# Reshaping a nanobody against a DUF1934 protein

The target is a DUF1934 domain-containing protein from Paenibacillus psychroresistens, or possibly one domain of it.

Target sequence: MRRKSLKSNLNITPRAYTKQHSCCRVLLRIFASKRGGKTMMEKRNVKLQIASQSDGQMIEQTFNAELYVKGDHSYYRYNETDENMGRTITTLKVEPGQIRIIRHGDVQSEQSFALQSHRSFSYQTPQGRLELTTFTHAINVGLVEQIGTISWSYDLFVSDELSGTYSLIVEISELD

Starting nanobody: EVQLVESGGGLVQAGGSLRLSCVASGIDITFDLMAWYRQPPGNERDWVATITPDGKIYADSVKGRFTVSRDNAKNTLYLQMNSLEPEDTATYYCWDDFDDIWGQGTLVTVSS

Here is the predicted structure of the unmutated complex.
């Protein structure tokens, strides 16, 4: 088995701790004053239809997800259903300038996508660990009140070798 | 300022128990996905347990021995660790997904 990396977990940086939270705290403070001093996040239930395409093959999945909004960030959290994912919870985060996919459970990873950027991350499963890198070609966010379509495309590299090129479309709708 | 602060680590004999706490400030964790991780000496950080409003999941190595919980009124995440083994020796960290923040860690040492 490949030796597990000694690097820190999930490529989380001190920047995320300090700067990214200032905007959100102002917005949360406004909500807290309306709700007797407690910060309130409104939960909505949505459906995600996710299509991923590479080399002419397309995989489609549908999830029921919980939608949370915090400042300029939108979070869509759902349970993975594919047997190969095991007991894994995924959060799709839509943020200004980037999309992030965070997985916890049997699969662990933190992927981020920003235009024209190489982003490296660790992808860990019970079967082993991979060090991956993406380069993002396009991101389109067409959301109105967090409903609509998100799409992005990227190259995936394994050990600095191109493994494939992917296009993703996520269609987000209210649950019936 | 948003912070997570772990406490409750220490030295314990094999077979013993400890309860870790992670107090959140500057945010309300009621709806958050929160997780415990641990970093054994000289090794990478490993996932331990995750809690959401809807449920809890555990790494196979701790299932049945560890319990994650939270008290929303105290804005605090807990990890109850029972039947501790020397292999559980690590620095334990809490993590919040919505704000993408980590605590400073608390050291647990399990002696044989």
């Amino acid at each position: 088995m490949r030796r597990k990396s000694l690097k820190s977990n999930l490529n989380i940086t001190p920047r995320a701790y300090t700067k990214q939270h200032s905007c959100c705290r102002v917005l949360l403070r406004i909500f807290a004053s309306k709700r007797g001093g407690k910060t309130m996040m409104e939960k909505r239930n949505v459906k995600l239809q996710i299509a991923s395409q590479s080399d002419g093959q397309m995989i489609e999945q549908t999830f029921n997800a919980e939608l949370y909004v915090k400042g300029d960030h939108s979070y869509y959290r759902y349970n993975e259903t594919d047997e190969n994912m095991g007991r894994t919870i995924t959060t799709l985060k839509v943020e200004p300038g980037q999309i992030r996919i965070i997985r916890h459970g049997d699969v662990q990873s933190e992927q981020s996508f920003a235009l024209q950027s190489h982003r490296s991350f660790s992808y860990q499963t019970p079967q082993g660990r991979l060090e991956l890198t993406t380069f993002t070609h396009a991101i389109n966010v067409g959301l109105v009140e967090q409903i609509g379509t998100i799409s992005w495309s990227y190259d995936l590299f394994v050990s600095d070798e191109l493994s494939g090129t992917y296009s993703l479309i996520v269609e987000i709708s209210e649950l019936d | 300022e948003v912070q997570l602060v772990e406490s409750g680590g220490g030295l314990v004999q094999a077979g013993g128990s400890l309860r870790l706490s992670c107090v959140a400030s500057g945010i309300d964790i009621t709806f958050d996905l929160m997780a415990w991780y641990r970093q054994p000496p000289g090794n990478e950080r490993d996932w331990v347990a995750t809690i959401t409003p809807d449920g809890k999941i555990y790494a196979d190595s701790v299932k049945g021995r560890f319990t994650v919980s939270r008290d929303n009124a105290k804005n605090t995440l807990y990890l109850q660790m029972n039947s501790l083994e020397p292999e559980d020796t690590a620095t334990y960290y809490c993590w919040d997904d919505f704000d993408d923040i980590w605590g400073q860690g608390t050291l647990v040492t399990v002696s044989s």

The site lies mostly on strands, where target Tyr68, Tyr75, Ile89, Ile102 and His104 sit among charged side chains such as Lys70, Arg77 and Arg100. Numbering is sequential along each chain, with no antibody scheme.

Every structure and outcome here is computed rather than measured. Each step is compared with the current lead, initially the starting nanobody.

## Gly55Glu

Q: Could Gly55Glu weaken the interaction with the target?

A: Unlikely; it is predicted to strengthen it. This CDR2 glycine has no steady contact, whereas glutamate hydrogen-bonds to target Asn79 and packs against Ile89. That added reach probably helps, although the pose shifts and salt bridges to target Arg77 and Arg87 are lost. Glu55 is carried forward.

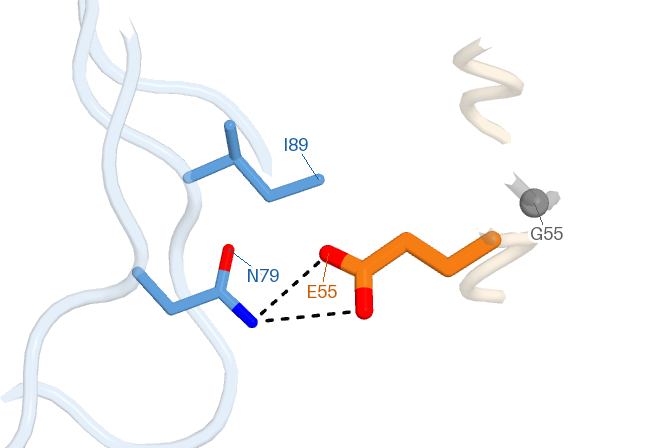
Gly55Glu beside target Asn79 and Ile89, with the old residue gray, the new one orange and the target's residues blue. Throughout, dashed lines are the polar contacts of just the one model drawn; the text goes by what most predictions agree on, which may be fewer bonds.

## Asp32Glu

Q: Is Asp32Glu predicted to make a better binder?

A: No, a worse one. In CDR1, aspartate only grazes target Met41 and Arg77, while the longer glutamate forms a salt bridge with Lys70. Binder Leu33 and Thr52 lose packing, which may outweigh it.

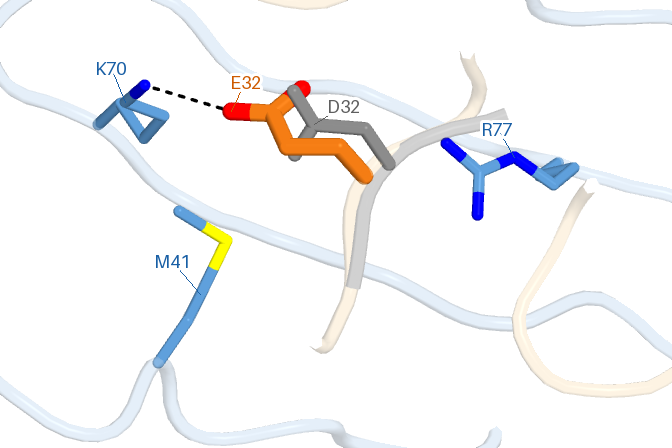
Asp32Glu with target Met41, Lys70 and Arg77.

## Phe31Leu/Asp32Pro

Q: If I introduce Phe31Leu/Asp32Pro, does binding go down?

A: No, predicted binding goes up. Leucine keeps phenylalanine's packing against target Met41 and Tyr68 and its backbone hydrogen bond to Arg77. Proline hardly touches Arg77 but may stiffen CDR1. In the framework, binder Tyr37 gains a hydrogen bond to target Glu110. Neither replacement can be credited alone, and both join the current lead.

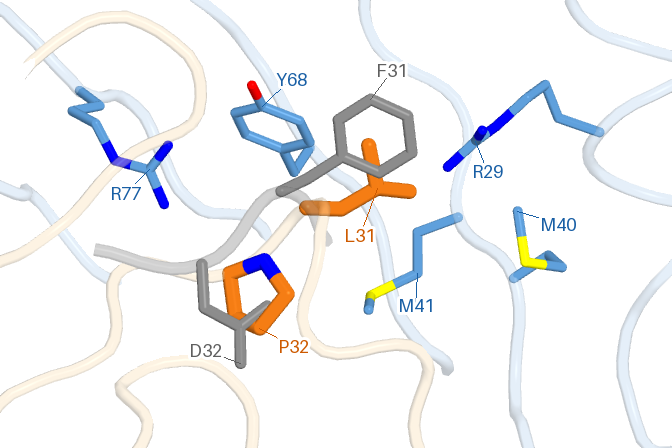
Phe31Leu/Asp32Pro with target Met41, Tyr68 and Arg77.

## Leu31Asn/Ile57Leu

Q: If the current lead acquired Leu31Asn/Ile57Leu, which way would binding move?

A: Probably nowhere; the prediction stays flat. Asparagine gives up target Met41 but keeps Tyr68 and the backbone bond to Arg77. In CDR2, leucine retains isoleucine's packing against target Arg87 and Ile89, though not His104. Enough contact apparently survives, but the pair is not adopted.

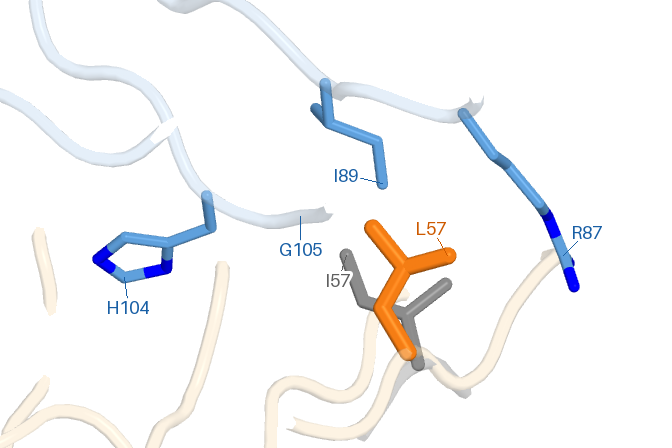
Ile57Leu with target Arg87, Ile89 and His104.

## Asp28Asn/Asp54Ser

Q: Which direction does binding move with Asp28Asn/Asp54Ser?

A: Downward, in the prediction. Position 28 in CDR1 has no steady contact either way. Serine in CDR2 removes a negative charge near target Glu66, which sounds helpful. However, binder Glu55 loses a salt bridge with target Arg87 and binder Tyr37 its bond to Glu110, possibly costing more.

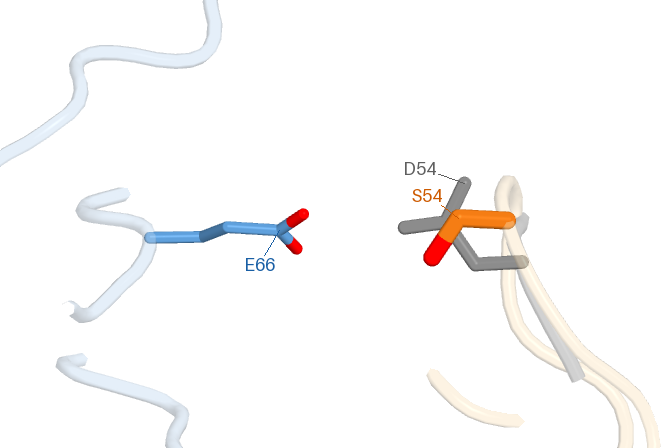
Asp54Ser beside target Glu66.

## Phe98Gln

Q: Does Phe98Gln hurt binding?

A: Yes, it is predicted to. This CDR3 phenylalanine lies against target Met41, Tyr68, Lys70 and Tyr75. Glutamine keeps Met41 and Tyr75, including the backbone bond to the latter, but loses the others. A broad ring probably covers this largely nonpolar patch better than a polar amide.

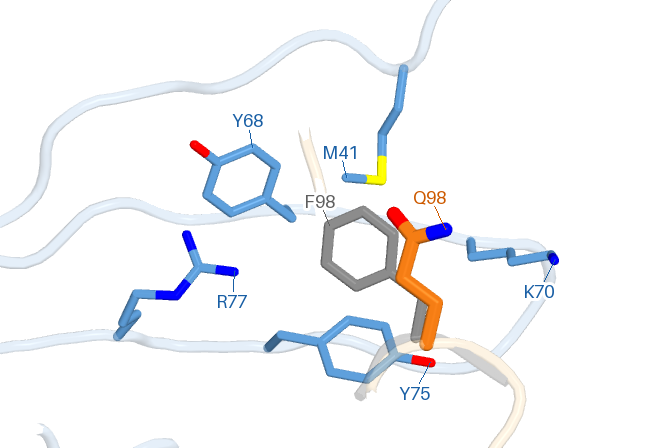
Phe98Gln among target Met41, Tyr68, Lys70 and Tyr75.

## Leu33Asp/Ile57Asp

Q: Could Leu33Asp/Ile57Asp weaken the interaction?

A: Yes, the predicted loss is large, and the variant cannot be placed reliably on the target. Leu33 in CDR1 lightly touches target Arg77, Ile89, Thr91 and His104, while binder Ile57 packs against Arg87, Ile89 and His104. Burying two carboxylates around Ile89 is plausibly too costly, though either could be responsible.

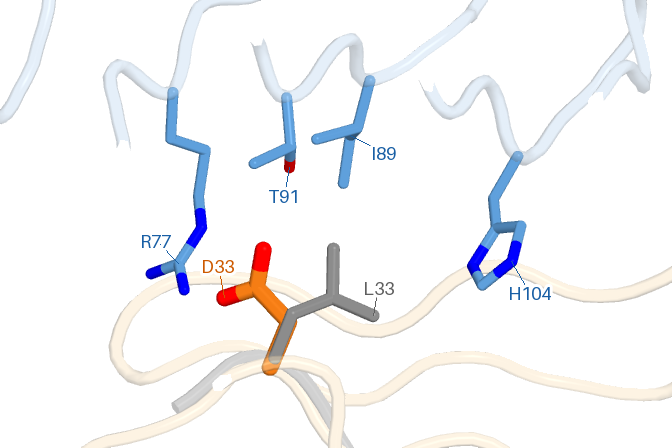
Leu33Asp, laid onto the earlier design's pose, with target Arg77, Ile89, Thr91 and His104.

## Pro32Glu/Pro53Val

Q: Is Pro32Glu/Pro53Val the better binder?

A: No, it is predicted to be worse. Glu32 only brushes target Lys70, where proline brushed Arg77. Val53 in CDR2 loses proline's faint contact with target Tyr68 and Arg77. The pose shifts, and binder Tyr37 parts from target His104 and Glu110. The prolines may help by holding the loops in shape.

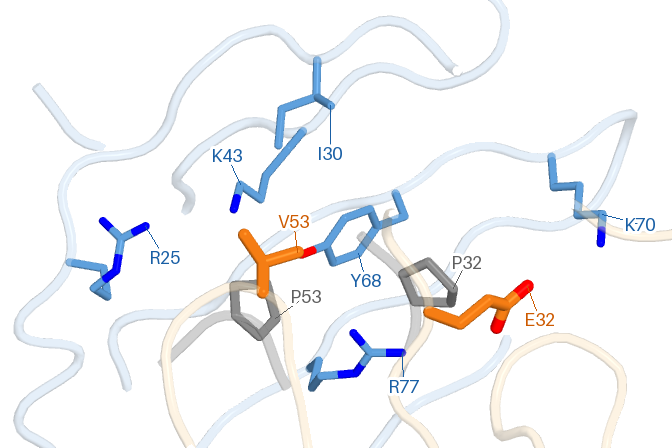
Pro32Glu/Pro53Val with target Tyr68, Lys70 and Arg77.

## Leu33Gln/Asp97Leu

Q: So if I introduce Leu33Gln/Asp97Leu, does binding drop?

A: No, modelled binding rises. Glutamine turns leucine's glancing contacts into a hydrogen bond with target Thr91. In CDR3, Leu97 trades aspartate's salt bridge with target Arg77 for packing against Tyr75, Thr91 and Ile102, keeping the backbone bond to Lys93. Both seem to match their surroundings better, although binder Leu31 loses target Tyr68 and Arg77. The credit cannot be divided, and the pair is carried forward.

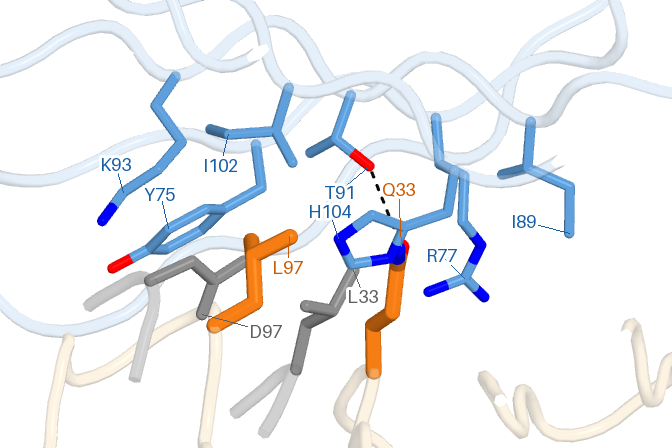
Leu33Gln/Asp97Leu with target Tyr75, Arg77, Thr91, Lys93 and Ile102.

## Lys56Thr/Ile57Leu

Q: Suppose the current lead takes on Lys56Thr/Ile57Leu: where would binding go?

A: Most likely nowhere; it is computed to stay level. Lysine and threonine at this CDR2 position both just skim target Arg87. Leu57 again keeps target Arg87 and Ile89 while losing His104, suggesting that a similar hydrophobic side chain suffices. The current lead stands.

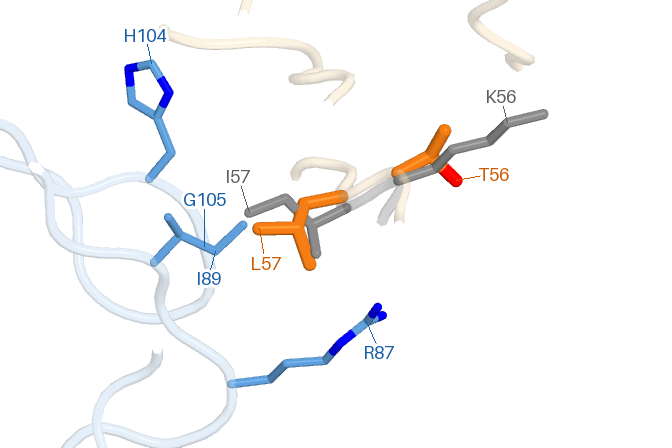
Lys56Thr/Ile57Leu with target Arg87, Ile89 and His104.

## Pro53Ile/Asp99Phe

Q: Which way does binding move with Pro53Ile/Asp99Phe?

A: Predicted binding moves down. Like proline, Ile53 scarcely reaches target Tyr68 and Arg77. Phe99 in CDR3 still packs against target Lys70 but cannot form aspartate's salt bridge. The pose shifts and binder Leu97 leaves target Ile102. The lost charge pair, the lost proline or both may be responsible.

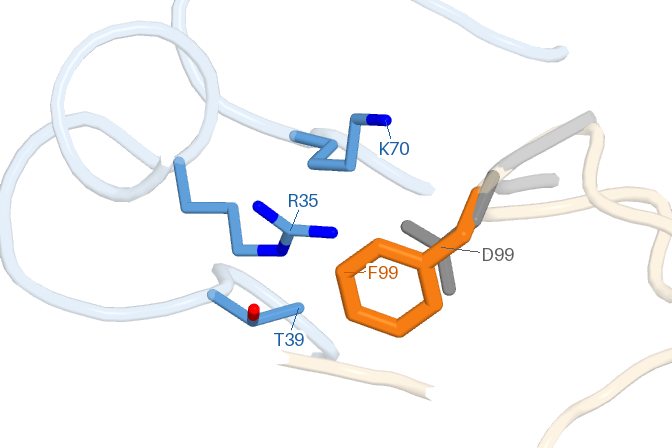
Asp99Phe with target Lys70, the old binder laid onto the new pose.

## Ile57Ser/Phe98Ile

Q: Does Ile57Ser/Phe98Ile hurt binding?

A: Yes, it is expected to. Little serine reduces isoleucine's packing against target Arg87, Ile89 and His104 to faint touches. Ile98 keeps target Met41 and Tyr75 but exchanges Tyr68 for Lys70. The pose shifts, and binder Glu55 loses its salt bridge. Reduced bulk at either position could explain the decline.

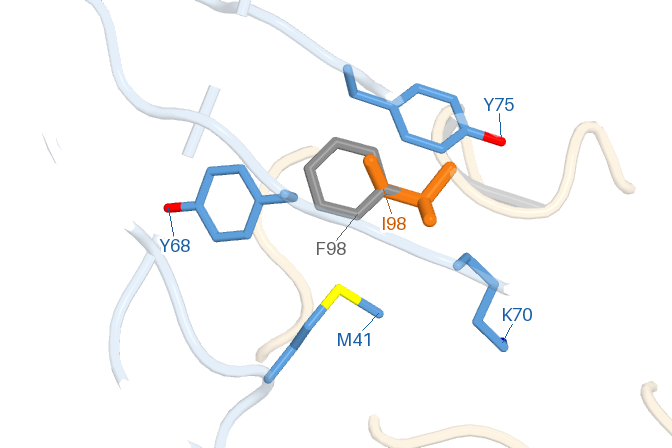
Phe98Ile with target Met41, Tyr68, Lys70 and Tyr75, the old binder laid onto the new pose.

## Leu97Phe/Asp100Tyr

Q: Could Leu97Phe/Asp100Tyr weaken the interaction?

A: Yes, the prediction falls sharply. Phe97 keeps target Tyr75 and Thr91 but loses Ile102 and the backbone bond to Lys93. Tyr100, also in CDR3, packs against target Lys93, Arg100 and Ile102 at the expense of aspartate's salt bridge with Arg100. The two rings may crowd out these polar anchors.

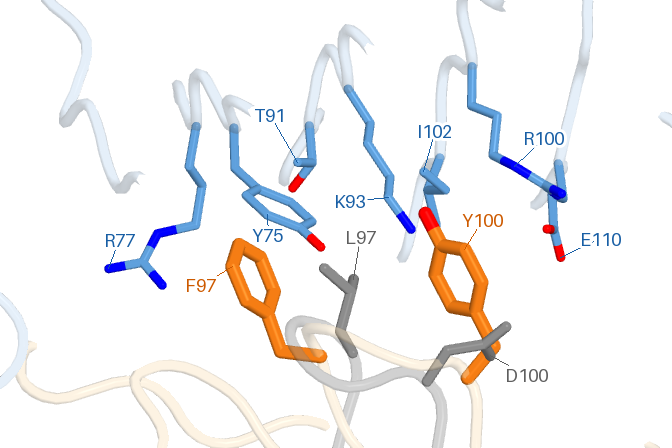
Leu97Phe/Asp100Tyr with target Tyr75, Thr91, Lys93, Arg100 and Ile102.

## Ala35Arg

Q: Is Ala35Arg predicted to bind better?

A: No, far worse, with no dependable bound arrangement. This CDR1 alanine only just touches target His104, which binder Tyr37, Trp47 and Trp95 surround. There is probably no room for a long, charged side chain.

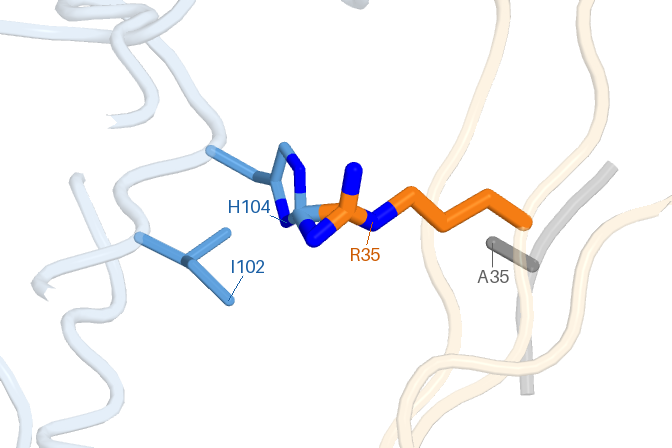
Ala35Arg with target Ile102 and His104.

## Gln33Thr/Asp100Glu

Q: If I introduce Gln33Thr/Asp100Glu, does binding go down?

A: Yes, computed binding drops. Thr33 hydrogen-bonds to target Arg77 instead of Thr91. Glu100 keeps the salt bridge with target Arg100 and adds one with Lys93, but also approaches the negative Glu95. Binder Leu97 loses its backbone bond to Lys93. These costs may outweigh the extra charge pair.

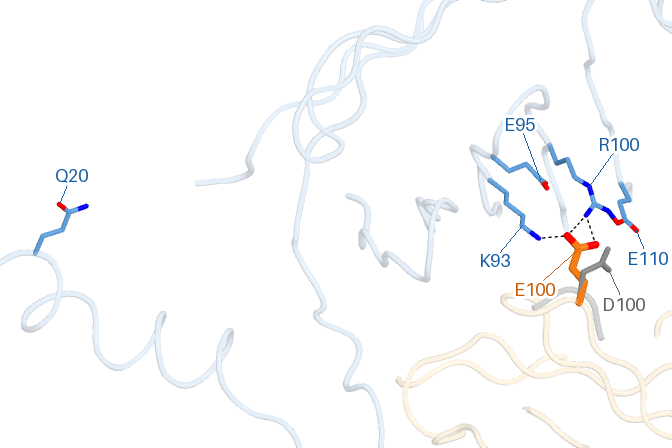
Asp100Glu with target Lys93, Glu95 and Arg100.

## The resulting design

The best design carries Phe31Leu/Asp32Pro/Leu33Gln/Gly55Glu/Asp97Leu. It is predicted to bind far better than the start, with a confidently modelled interface.

Final sequence: EVQLVESGGGLVQAGGSLRLSCVASGIDITLPQMAWYRQPPGNERDWVATITPDEKIYADSVKGRFTVSRDNAKNTLYLQMNSLEPEDTATYYCWDLFDDIWGQGTLVTVSS

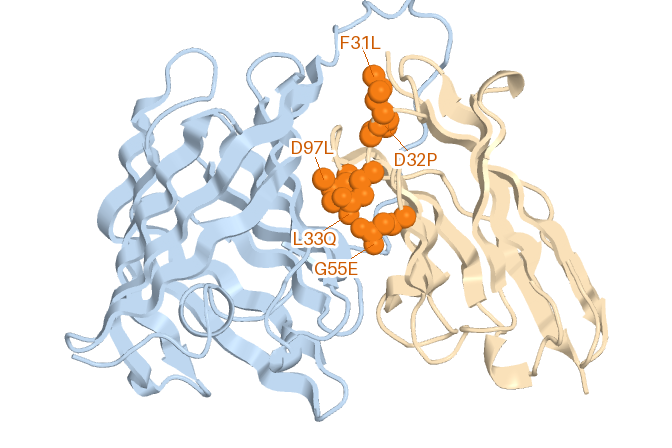
The whole final complex, target pale blue and binder pale orange, with side chains that differ from the start as orange spheres.

## What this target wants

The predictions favor a snug, largely hydrophobic center. Binder Tyr37, Trp47, Thr50 and Trp95, none of them varied, enclose target His104, and nearby Ala35 is best kept small. Binder position 57 suits isoleucine or leucine against target Ile89. In CDR3, the favored pair is Leu97, against target Tyr75, Thr91 and Ile102, and aromatic Phe98, against Met41, Tyr68 and Tyr75.

Around this center, they favor polar side chains of the appropriate reach: binder Gln33 to target Thr91, Glu55 to Asn79 and Arg87, Asp99 to Lys70, and Asp100 to Arg100. Prolines at binder positions 32 and 53 appear worth keeping, although that evidence, like much here, comes from paired replacements.

The predictions argue against arginine at binder position 35, acids at both 33 and 57, rings at both 97 and 100, and a smaller side chain at 98. They also discourage chasing extra salt bridges at the expense of existing packing and backbone hydrogen bonds.